Researcher: The target is an RNA methyltransferase from the FCB group, possibly just one domain of it: MYDNLFLGLVHHPVYNKNKEIVTTSLTNLDIHDIARTCKTYGIRNYFIINPENAQKDIFNRLKNFWRTGPGKQYNVDRFDAFKLIEFVPDIESAKKWIKERYSQDPILITTSARLVAGSVSYKEMRKIINRSFPKLILFGTGYGMSEELINTSNFHVLRIEGTGPYNHLSVRSAIAITLDRLIGDYE

The starting design is a 64-residue minibinder: MSKEEKIQEKLEDLEFILNVVDKFQEEVKNSSDKEEKRVLKKKIRTLLIEADEIKKKIEKLMKQ

The predicted pose of the binder on its target:
């Protein structure tokens, strides 16, 4: 259990296919599967980072359905995973949430499918996540987080390598692989 | 956790951050790629800001 490791799913600022900065929409899979993965690996909180009020309203309706309505009766595990989720409009709000509770700005860690100068290996990233300061690791939706966000983070995780030129893992897969490499217990 | 243990833990975090800054500074020195240098210098700047924040927290704890 990591009481000072946080994960953020970034809906803005991210790229679309044409390298334009956009906001992406929240999906049911991103809510439930990522929350279950976070709970499995002991992530303290999972931030959904989306500036759109309509998306916040959708999230709140789902949360209420699973917390108090008939949804709770059908899947207790989904309700437990919802307890991890904090919906915030931007990355600064997530950082403020953490600072208010830990009295320290989090170390900001970004990920991407790109080669980025100053990227750190998983071996080195394990050392970072085991420090006492709070950490917020960000994953981008769409075609990835903006270059400016990545370049101004404190650390960037070395990209996941495939066997060929295809490098388009879904964000859910990238999260699962990354968390397992950082936290998972392998023989 | 005692006040002294909190201070020691933050001192170790500060040392860790500063060692990473030193590593990135060496990479800047050894790089011939202008864009790589630019990105590394930005990351150094952000890490120094975090180090200063940790230093201020240590000072606050010492004053109690």
């Amino acid at each position: 259990m990591y009481d000072n490791l946080f994960l953020g799913l970034v809906h803005h600022p991210v790229y679309n296919k044409n390298k334009e900065i956009v906001t992406t929409s929240l999906t049911n899979l991103d809510i439930h599967d990522i929350a279950r993965t976070c709970k499995t690996y002991g992530i303290r909180n999972y931030f959904i980072i989306n500036p759109e009020n309509a998306q916040k309203d959708i999230f709140n309706r789902l949360k209420n359905f699973w917390r108090t309505g008939p949804g709770k009766q059908y899947n207790v595990d989904r309700f437990d995973a919802f307890k991890l989720i904090e919906f915030v409009p931007d990355i600064e709000s997530a950082k403020k949430w953490i600072k208010e509770r830990y009295s320290q700005d989090p170390i900001l860690i970004t990920t991407s499918a790109r080669l980025v100068a100053g990227s750190v290996s998983y071996k080195e990233m394990r050392k970072i996540i085991n420090r006492s300061f709070p950490k917020l690791i960000l994953f981008g939706t769409g075609y990835g987080m903006s270059e400016e966000l990545i370049n101004t983070s404190n650390f960037h995780v070395l990209r996941i390598e495939g066997t060929g030129p295809y490098n388009h893992l879904s964000v859910r897969s990238a999260i699962a692989i990354t968390l397992d490499r950082l936290i998972g217990d392998y023989e | 956790m005692s006040k002294e243990e909190k201070i020691q833990e933050k001192l170790e975090d500060l040392e860790f951050i500063l060692n990473v800054v030193d590593k990135f500074q060496e990479e800047v020195k050894n790089s011939s790629d202008k864009e790589e240098k630019r990105v590394l210098k930005k990351k150094i700047r952000t890490l120094l800001i975090e180090a200063d924040e940790i230093k201020k927290k240590i000072e606050k704890l010492m004053k109690q």

Where does it sit?

Modeller: Two binder helices lie across a patch of target loops, strands and helices. Helix 1 sets Asp13, Phe16, Ile17 and Val20 against the target's Ile128, Arg131, Phe133 and Phe155. Helix 2 runs from the target's Ala117, past Asn151 to Phe155, and on to Gln104 and Asp105. Every residue I mention above 64 is the target's, and the rest are the binder's. None of these binders has been made or assayed, so structures and binding effects alike are predictions.

Researcher: What does the candidate I17G/E36P do?

Modeller: It is predicted to be strongly deleterious. In the parent, our best design so far, Ile17 packs against Phe133 and Glu36 against Ala117, whereas the candidate has no reliable placement on the target. Glycine removes a hydrophobic side chain, and both glycine and proline can destabilize helices, so either edit could be responsible.

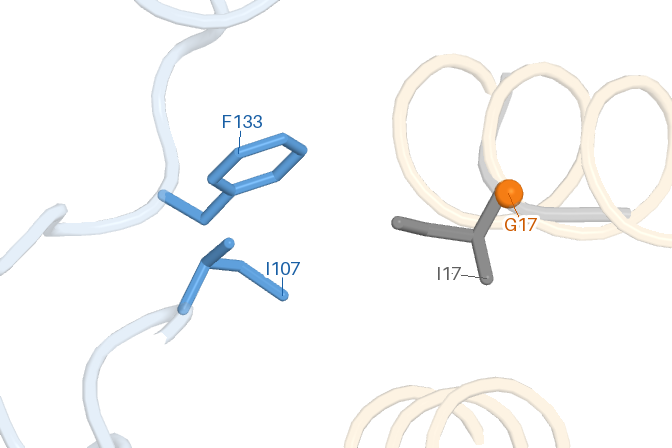
I17G overlaid on the parent's pose near Ile107 and Phe133, with the old side chain gray, the new one orange and target residues blue. Here and below, any dashes link polar atoms that lie close in one sampled model; the description keeps to bonds found in a majority of the models.

Researcher: And L47A, on helix 2?

Modeller: That is predicted to diminish binding sharply. Leu47 rests against Asn154 and Phe155, and with alanine the binding mode becomes uncertain. A methyl group is probably too short to reach them.

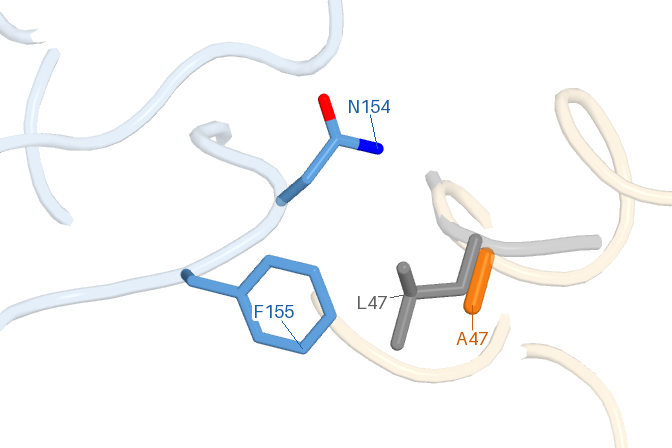
L47A beside the target's Asn154 and Phe155.

Researcher: How does I17Y fare?

Modeller: It is predicted to be highly deleterious, again with no trustworthy pose. The space where Ile17 meets Phe133 may suit a compact hydrophobic side chain better than a large ring with a polar tip.

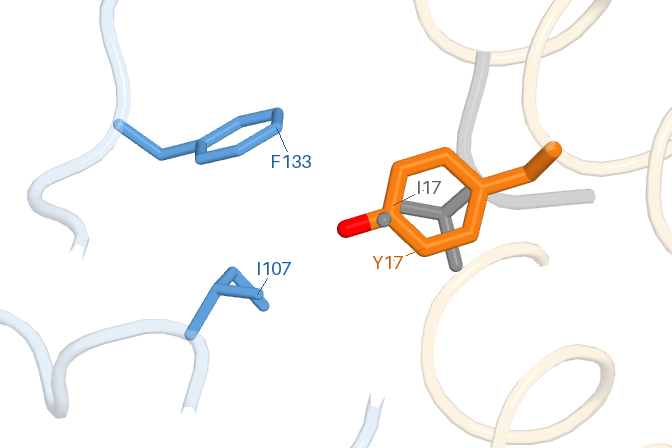
I17Y with the target's Ile107 and Phe133.

Researcher: What about L47N?

Modeller: This edit is predicted to boost binding, and the candidate becomes the parent. Where leucine only packed, Asn47 hydrogen-bonds to both the backbone and side chain of Asn154 while still lying against it. Thr46 gives up its bonds to Asn154 for one to the Thr152 backbone, and Phe24 gains contact with Phe155. Taken with the alanine result, this suggests the position needs enough length to reach Asn154 and benefits from a matching amide.

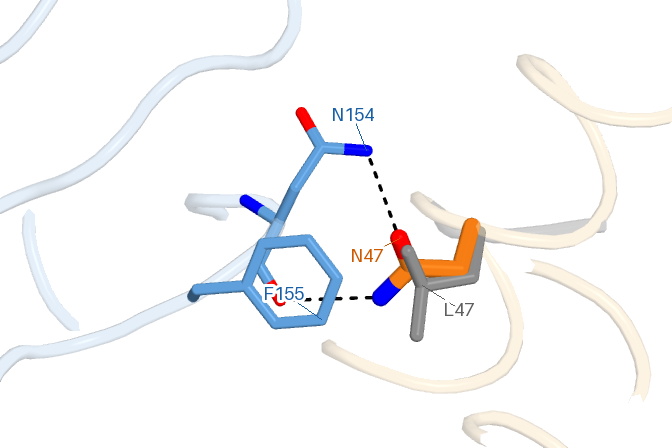
L47N beside the target's Asn154 and Phe155.

Researcher: What happens with V20I/K42S?

Modeller: The pair is predicted to be beneficial, and both edits carry forward. On helix 1, Val20 touched Phe155, and the larger isoleucine reaches Ile128 as well. On helix 2, Lys42 had a salt bridge to Glu148 and packed against Asn151, while serine hydrogen-bonds to the Asn151 backbone. Asn47 also picks up Phe155. Fuller hydrophobic packing and the new bond could each help, but I cannot divide the credit.

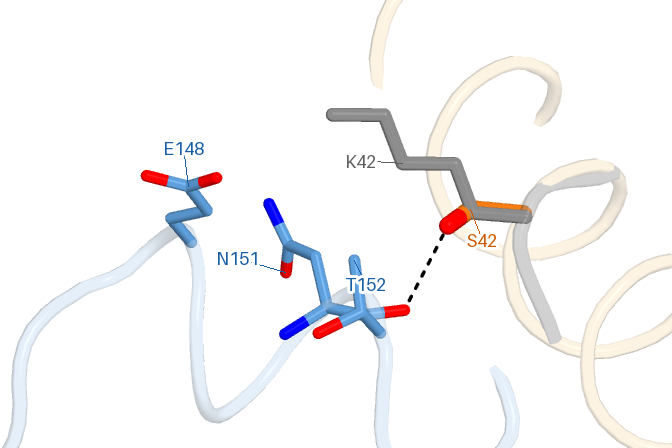
K42S near the target's Glu148, Asn151 and Thr152.

Researcher: Suppose we take F16D.

Modeller: It is predicted to diminish binding greatly. The Phe16 ring on helix 1 spans Lys127, Ile128, Arg131 and Phe133, whereas aspartate makes only a salt bridge to Arg131. Despite the nearby positive charges, this spot appears to want broad nonpolar cover, including over the hydrocarbon stems of lysine and arginine.

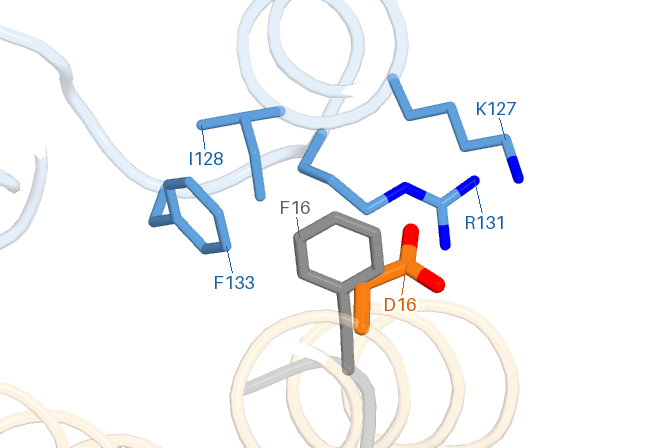
F16D among the target's Lys127, Ile128, Arg131 and Phe133.

Researcher: And D13Q, a turn earlier?

Modeller: The edit is predicted to be strongly deleterious. Glutamine keeps the hydrogen bond to Ser132 and the packing on Phe133, and adds a bond to Gln104, but it loses aspartate's salt bridge to Arg131. Glu53 also comes away from Asp105. The missing charge pair is the likeliest cause, though the longer side chain may matter too.

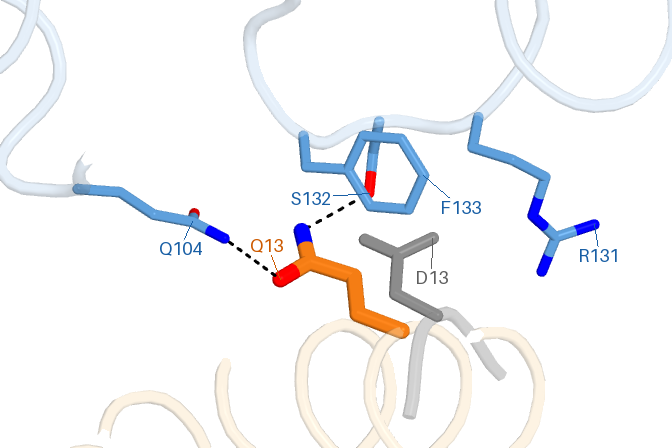
D13Q with the target's Gln104, Arg131, Ser132 and Phe133.

Researcher: What does V39D do on helix 2?

Modeller: It is predicted to diminish binding by a wide margin. Val39 packs against Ala117 and Asn151. Aspartate hydrogen-bonds to Asn151, but leaves Ala117 and sits close to the negative Glu147, as Glu35 now does too. Repulsion and lost packing probably outweigh the new bond and a new salt bridge from Arg38 to Glu147.

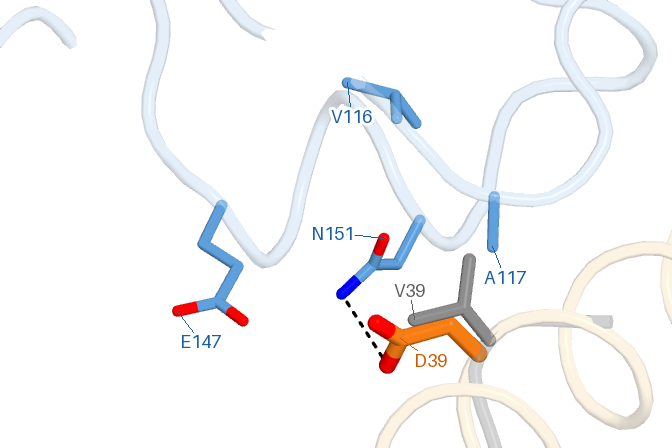
V39D near the target's Val116, Ala117, Glu147 and Asn151.

Researcher: How about E9M/L40K?

Modeller: Together they are predicted to be deleterious. Methionine lies against Ser132 on helix 1's behalf just as Glu9 did. On helix 2, Leu40 packed against Ala117, while lysine touches Gly118 instead, and Phe24 loses its own contact with Gly118. That rearrangement makes position 40 the likelier cause, although the pair cannot establish it.

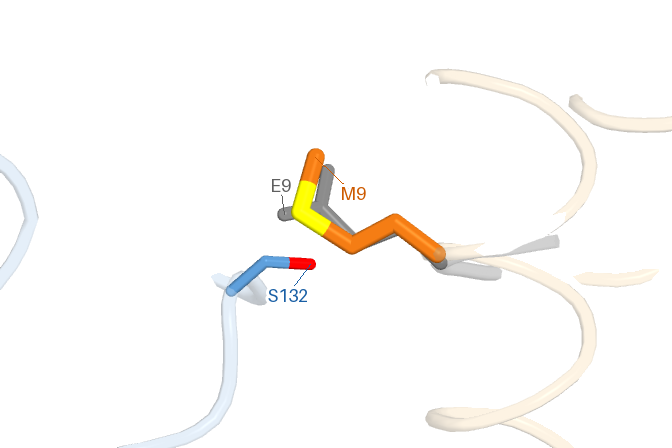
E9M beside the target's Ser132.

Researcher: Then L40F by itself?

Modeller: It too is predicted to diminish binding. Phenylalanine also moves from Ala117 to Gly118, and Phe24 again loses Gly118. Contacts from Ile17 to Phe155 and from Val39 to Asn151 disappear as well. Since a charged and an aromatic replacement shift the same way, I infer that leucine's shape suits this loop, and hydrophobicity alone is insufficient.

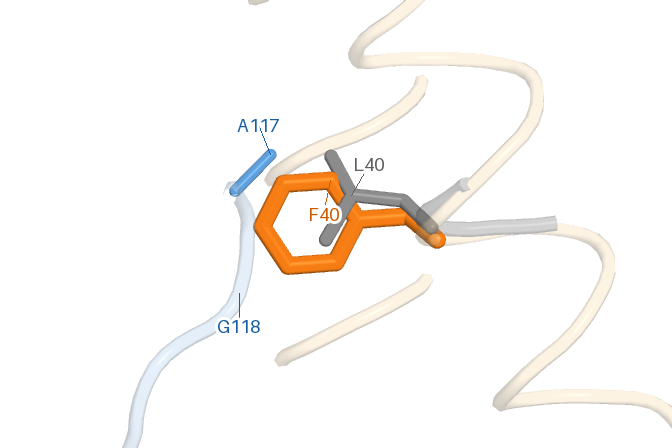
L40F beside the target's Ala117 and Gly118.

Researcher: What comes of K43R?

Modeller: It is predicted to be neutral, so lysine stays. Lys43, on helix 2, hydrogen-bonds to the backbones of Ile150 and Ser153 and to the Ser153 side chain. Arginine keeps all that, adds a bond to the Ala117 backbone and packs against Asn154. Either long, positive donor seems to satisfy these oxygens, and the extra contacts bring no evident gain.

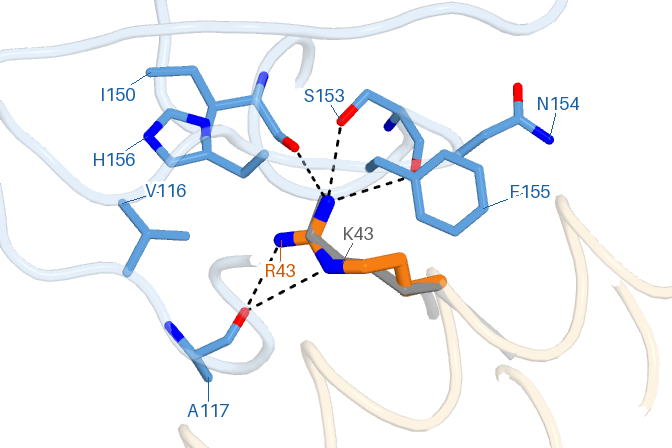
K43R with target residues including Ala117, Ile150, Ser153 and Asn154.

Researcher: And E12D on helix 1?

Modeller: This is also predicted to be neutral and is not kept. Glu12 forms a salt bridge with Arg131, while the shorter aspartate bonds to it only through the binder's backbone. That bridge looks dispensable, perhaps because Asp13 already pairs with the same arginine.

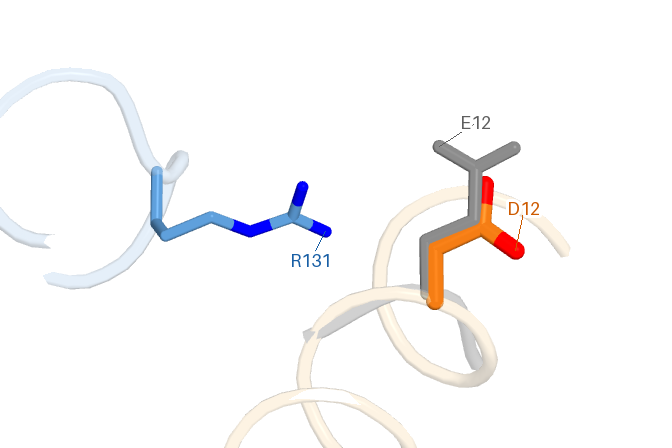
E12D beside the target's Arg131.

Researcher: What about S42H/E53I, both on helix 2?

Modeller: The combination is predicted to be deleterious. Histidine only grazes Asn151, losing serine's hydrogen bond to its backbone. Glu53 had a salt bridge to Lys99 and a hydrogen bond to the Asp105 backbone, though it also sat near that residue's negative charge. Isoleucine makes no lasting contact. Both positions lose polar interactions, so this candidate cannot tell us which matters.

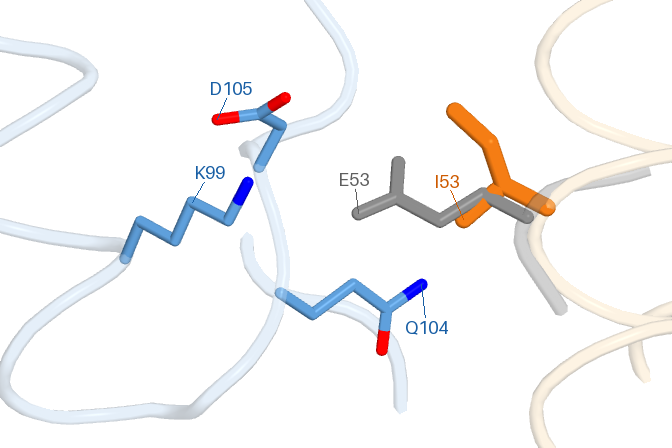
E53I near the target's Lys99, Gln104 and Asp105.

Researcher: Does reversing the charge with E53R change anything?

Modeller: It is predicted to leave binding about the same, and the parent stands. Arginine turns the like-charge approach to Asp105 into a salt bridge, but gives up the Lys99 bridge and the backbone bond. With opposite target charges nearby, the exchange may simply balance.

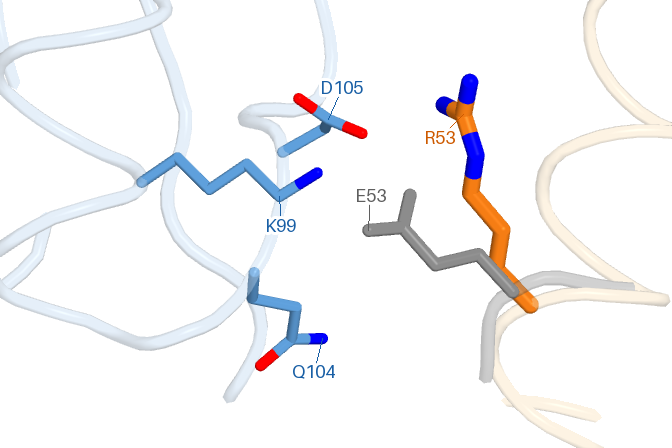
E53R near the target's Lys99, Gln104 and Asp105.

Researcher: And the uncharged E53N?

Modeller: That is predicted to be neutral as well, so Glu53 remains. Asparagine has no persistent target contact, which suggests glutamate's interactions add little overall. It also points toward S42H in the earlier pair, though a cost specific to isoleucine remains possible.

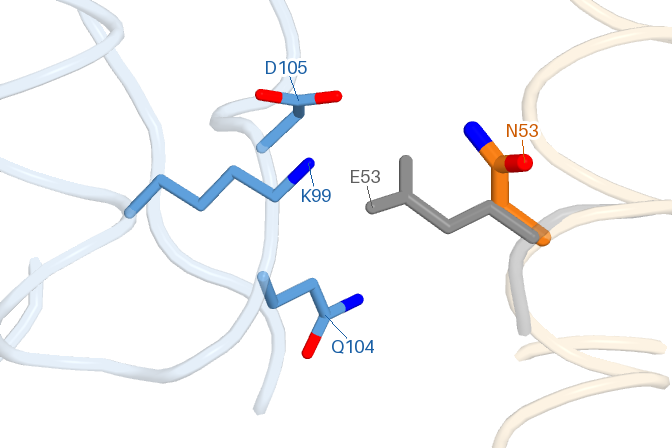
E53N near the target's Lys99, Gln104 and Asp105.

Researcher: What does E50S do?

Modeller: It is predicted to boost binding, and this candidate becomes the parent. Glu50, on helix 2, lay against the hydrophobic Ile107, while serine hydrogen-bonds to Asn154. Asp13 also gains a bond to the Ser132 backbone, Thr46 packs against Ser153, and Glu53 against Gln104. Replacing an unpaired charge with a small hydroxyl that has a partner plausibly lets the helices seat better.

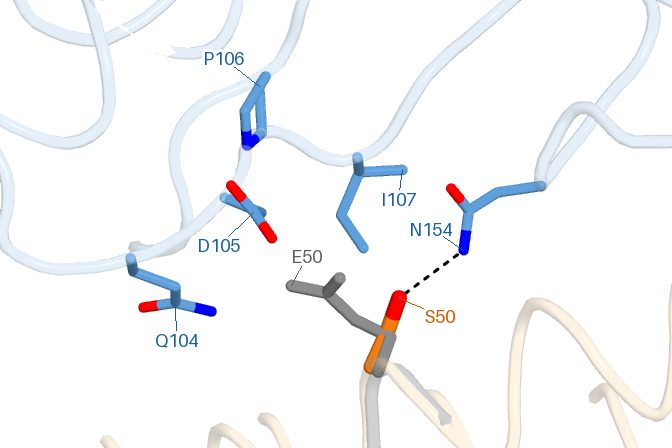
E50S with target residues including Asp105, Ile107 and Asn154.

Researcher: And K60R, toward the end of helix 2?

Modeller: The edit is predicted to be neutral and is left out. Lys60 has no stable contact, and arginine merely brushes Ser103. Lys10 gains a bond to Ser132 while Lys57 loses Gln104. The position seems too peripheral for this swap to matter.

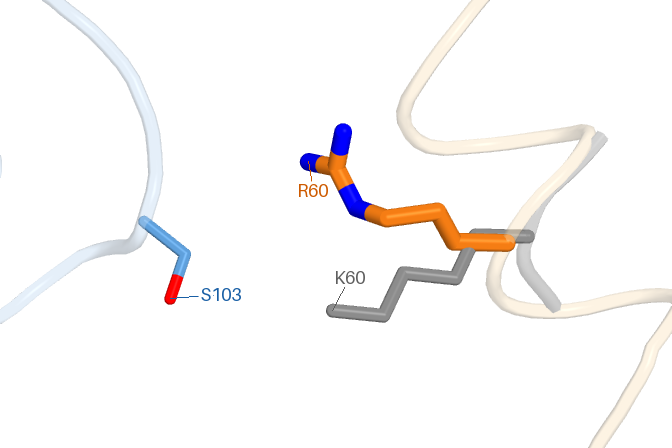
K60R near the target's Ser103.

Researcher: Which design is best overall?

Modeller: The one carrying V20I/K42S/L47N/E50S, which is predicted to bind far better than the start and has a confidently modelled interface. Its sequence is: MSKEEKIQEKLEDLEFILNIVDKFQEEVKNSSDKEEKRVLKSKIRTNLISADEIKKKIEKLMKQ

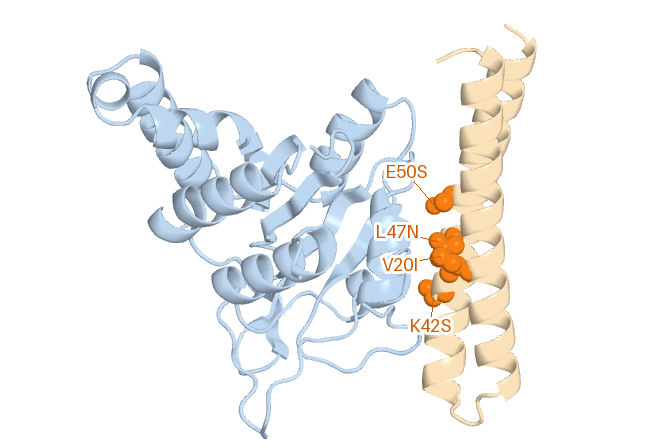
The final complex, with the target pale blue, the binder pale orange and side chains that differ from the start as orange spheres.

Researcher: So what does this target want from a binder?

Modeller: The predictions favor a largely hydrophobic helix 1: an aromatic ring at 16 over Lys127, Ile128 and Arg131, isoleucine at 17 against Phe133, and aspartate at 13 to pair with Arg131. Isoleucine at 20 reaches Ile128 and Phe155, though its predicted benefit is seen only together with Ser42.

On helix 2, they favor Val39 and Leu40 against Ala117, followed by polar side chains that match the target from Ile150 to Asn154. That means serine at 42, lysine or arginine at 43, and asparagine at 47 and serine at 50, both bonding to Asn154. Positions 12 and 60 accept conservative swaps, and 53 accepts polar residues of varied charge.

The predictions argue against losing the ring at 16 or the charge at 13, tyrosine at 17, phenylalanine at 40, alanine at 47, and an acid at 39 near Glu147. Glycine and proline within the helices are also suspect, though they appear only as a pair. A new salt bridge or hydrogen bond is not expected to help when it costs well-fitted packing.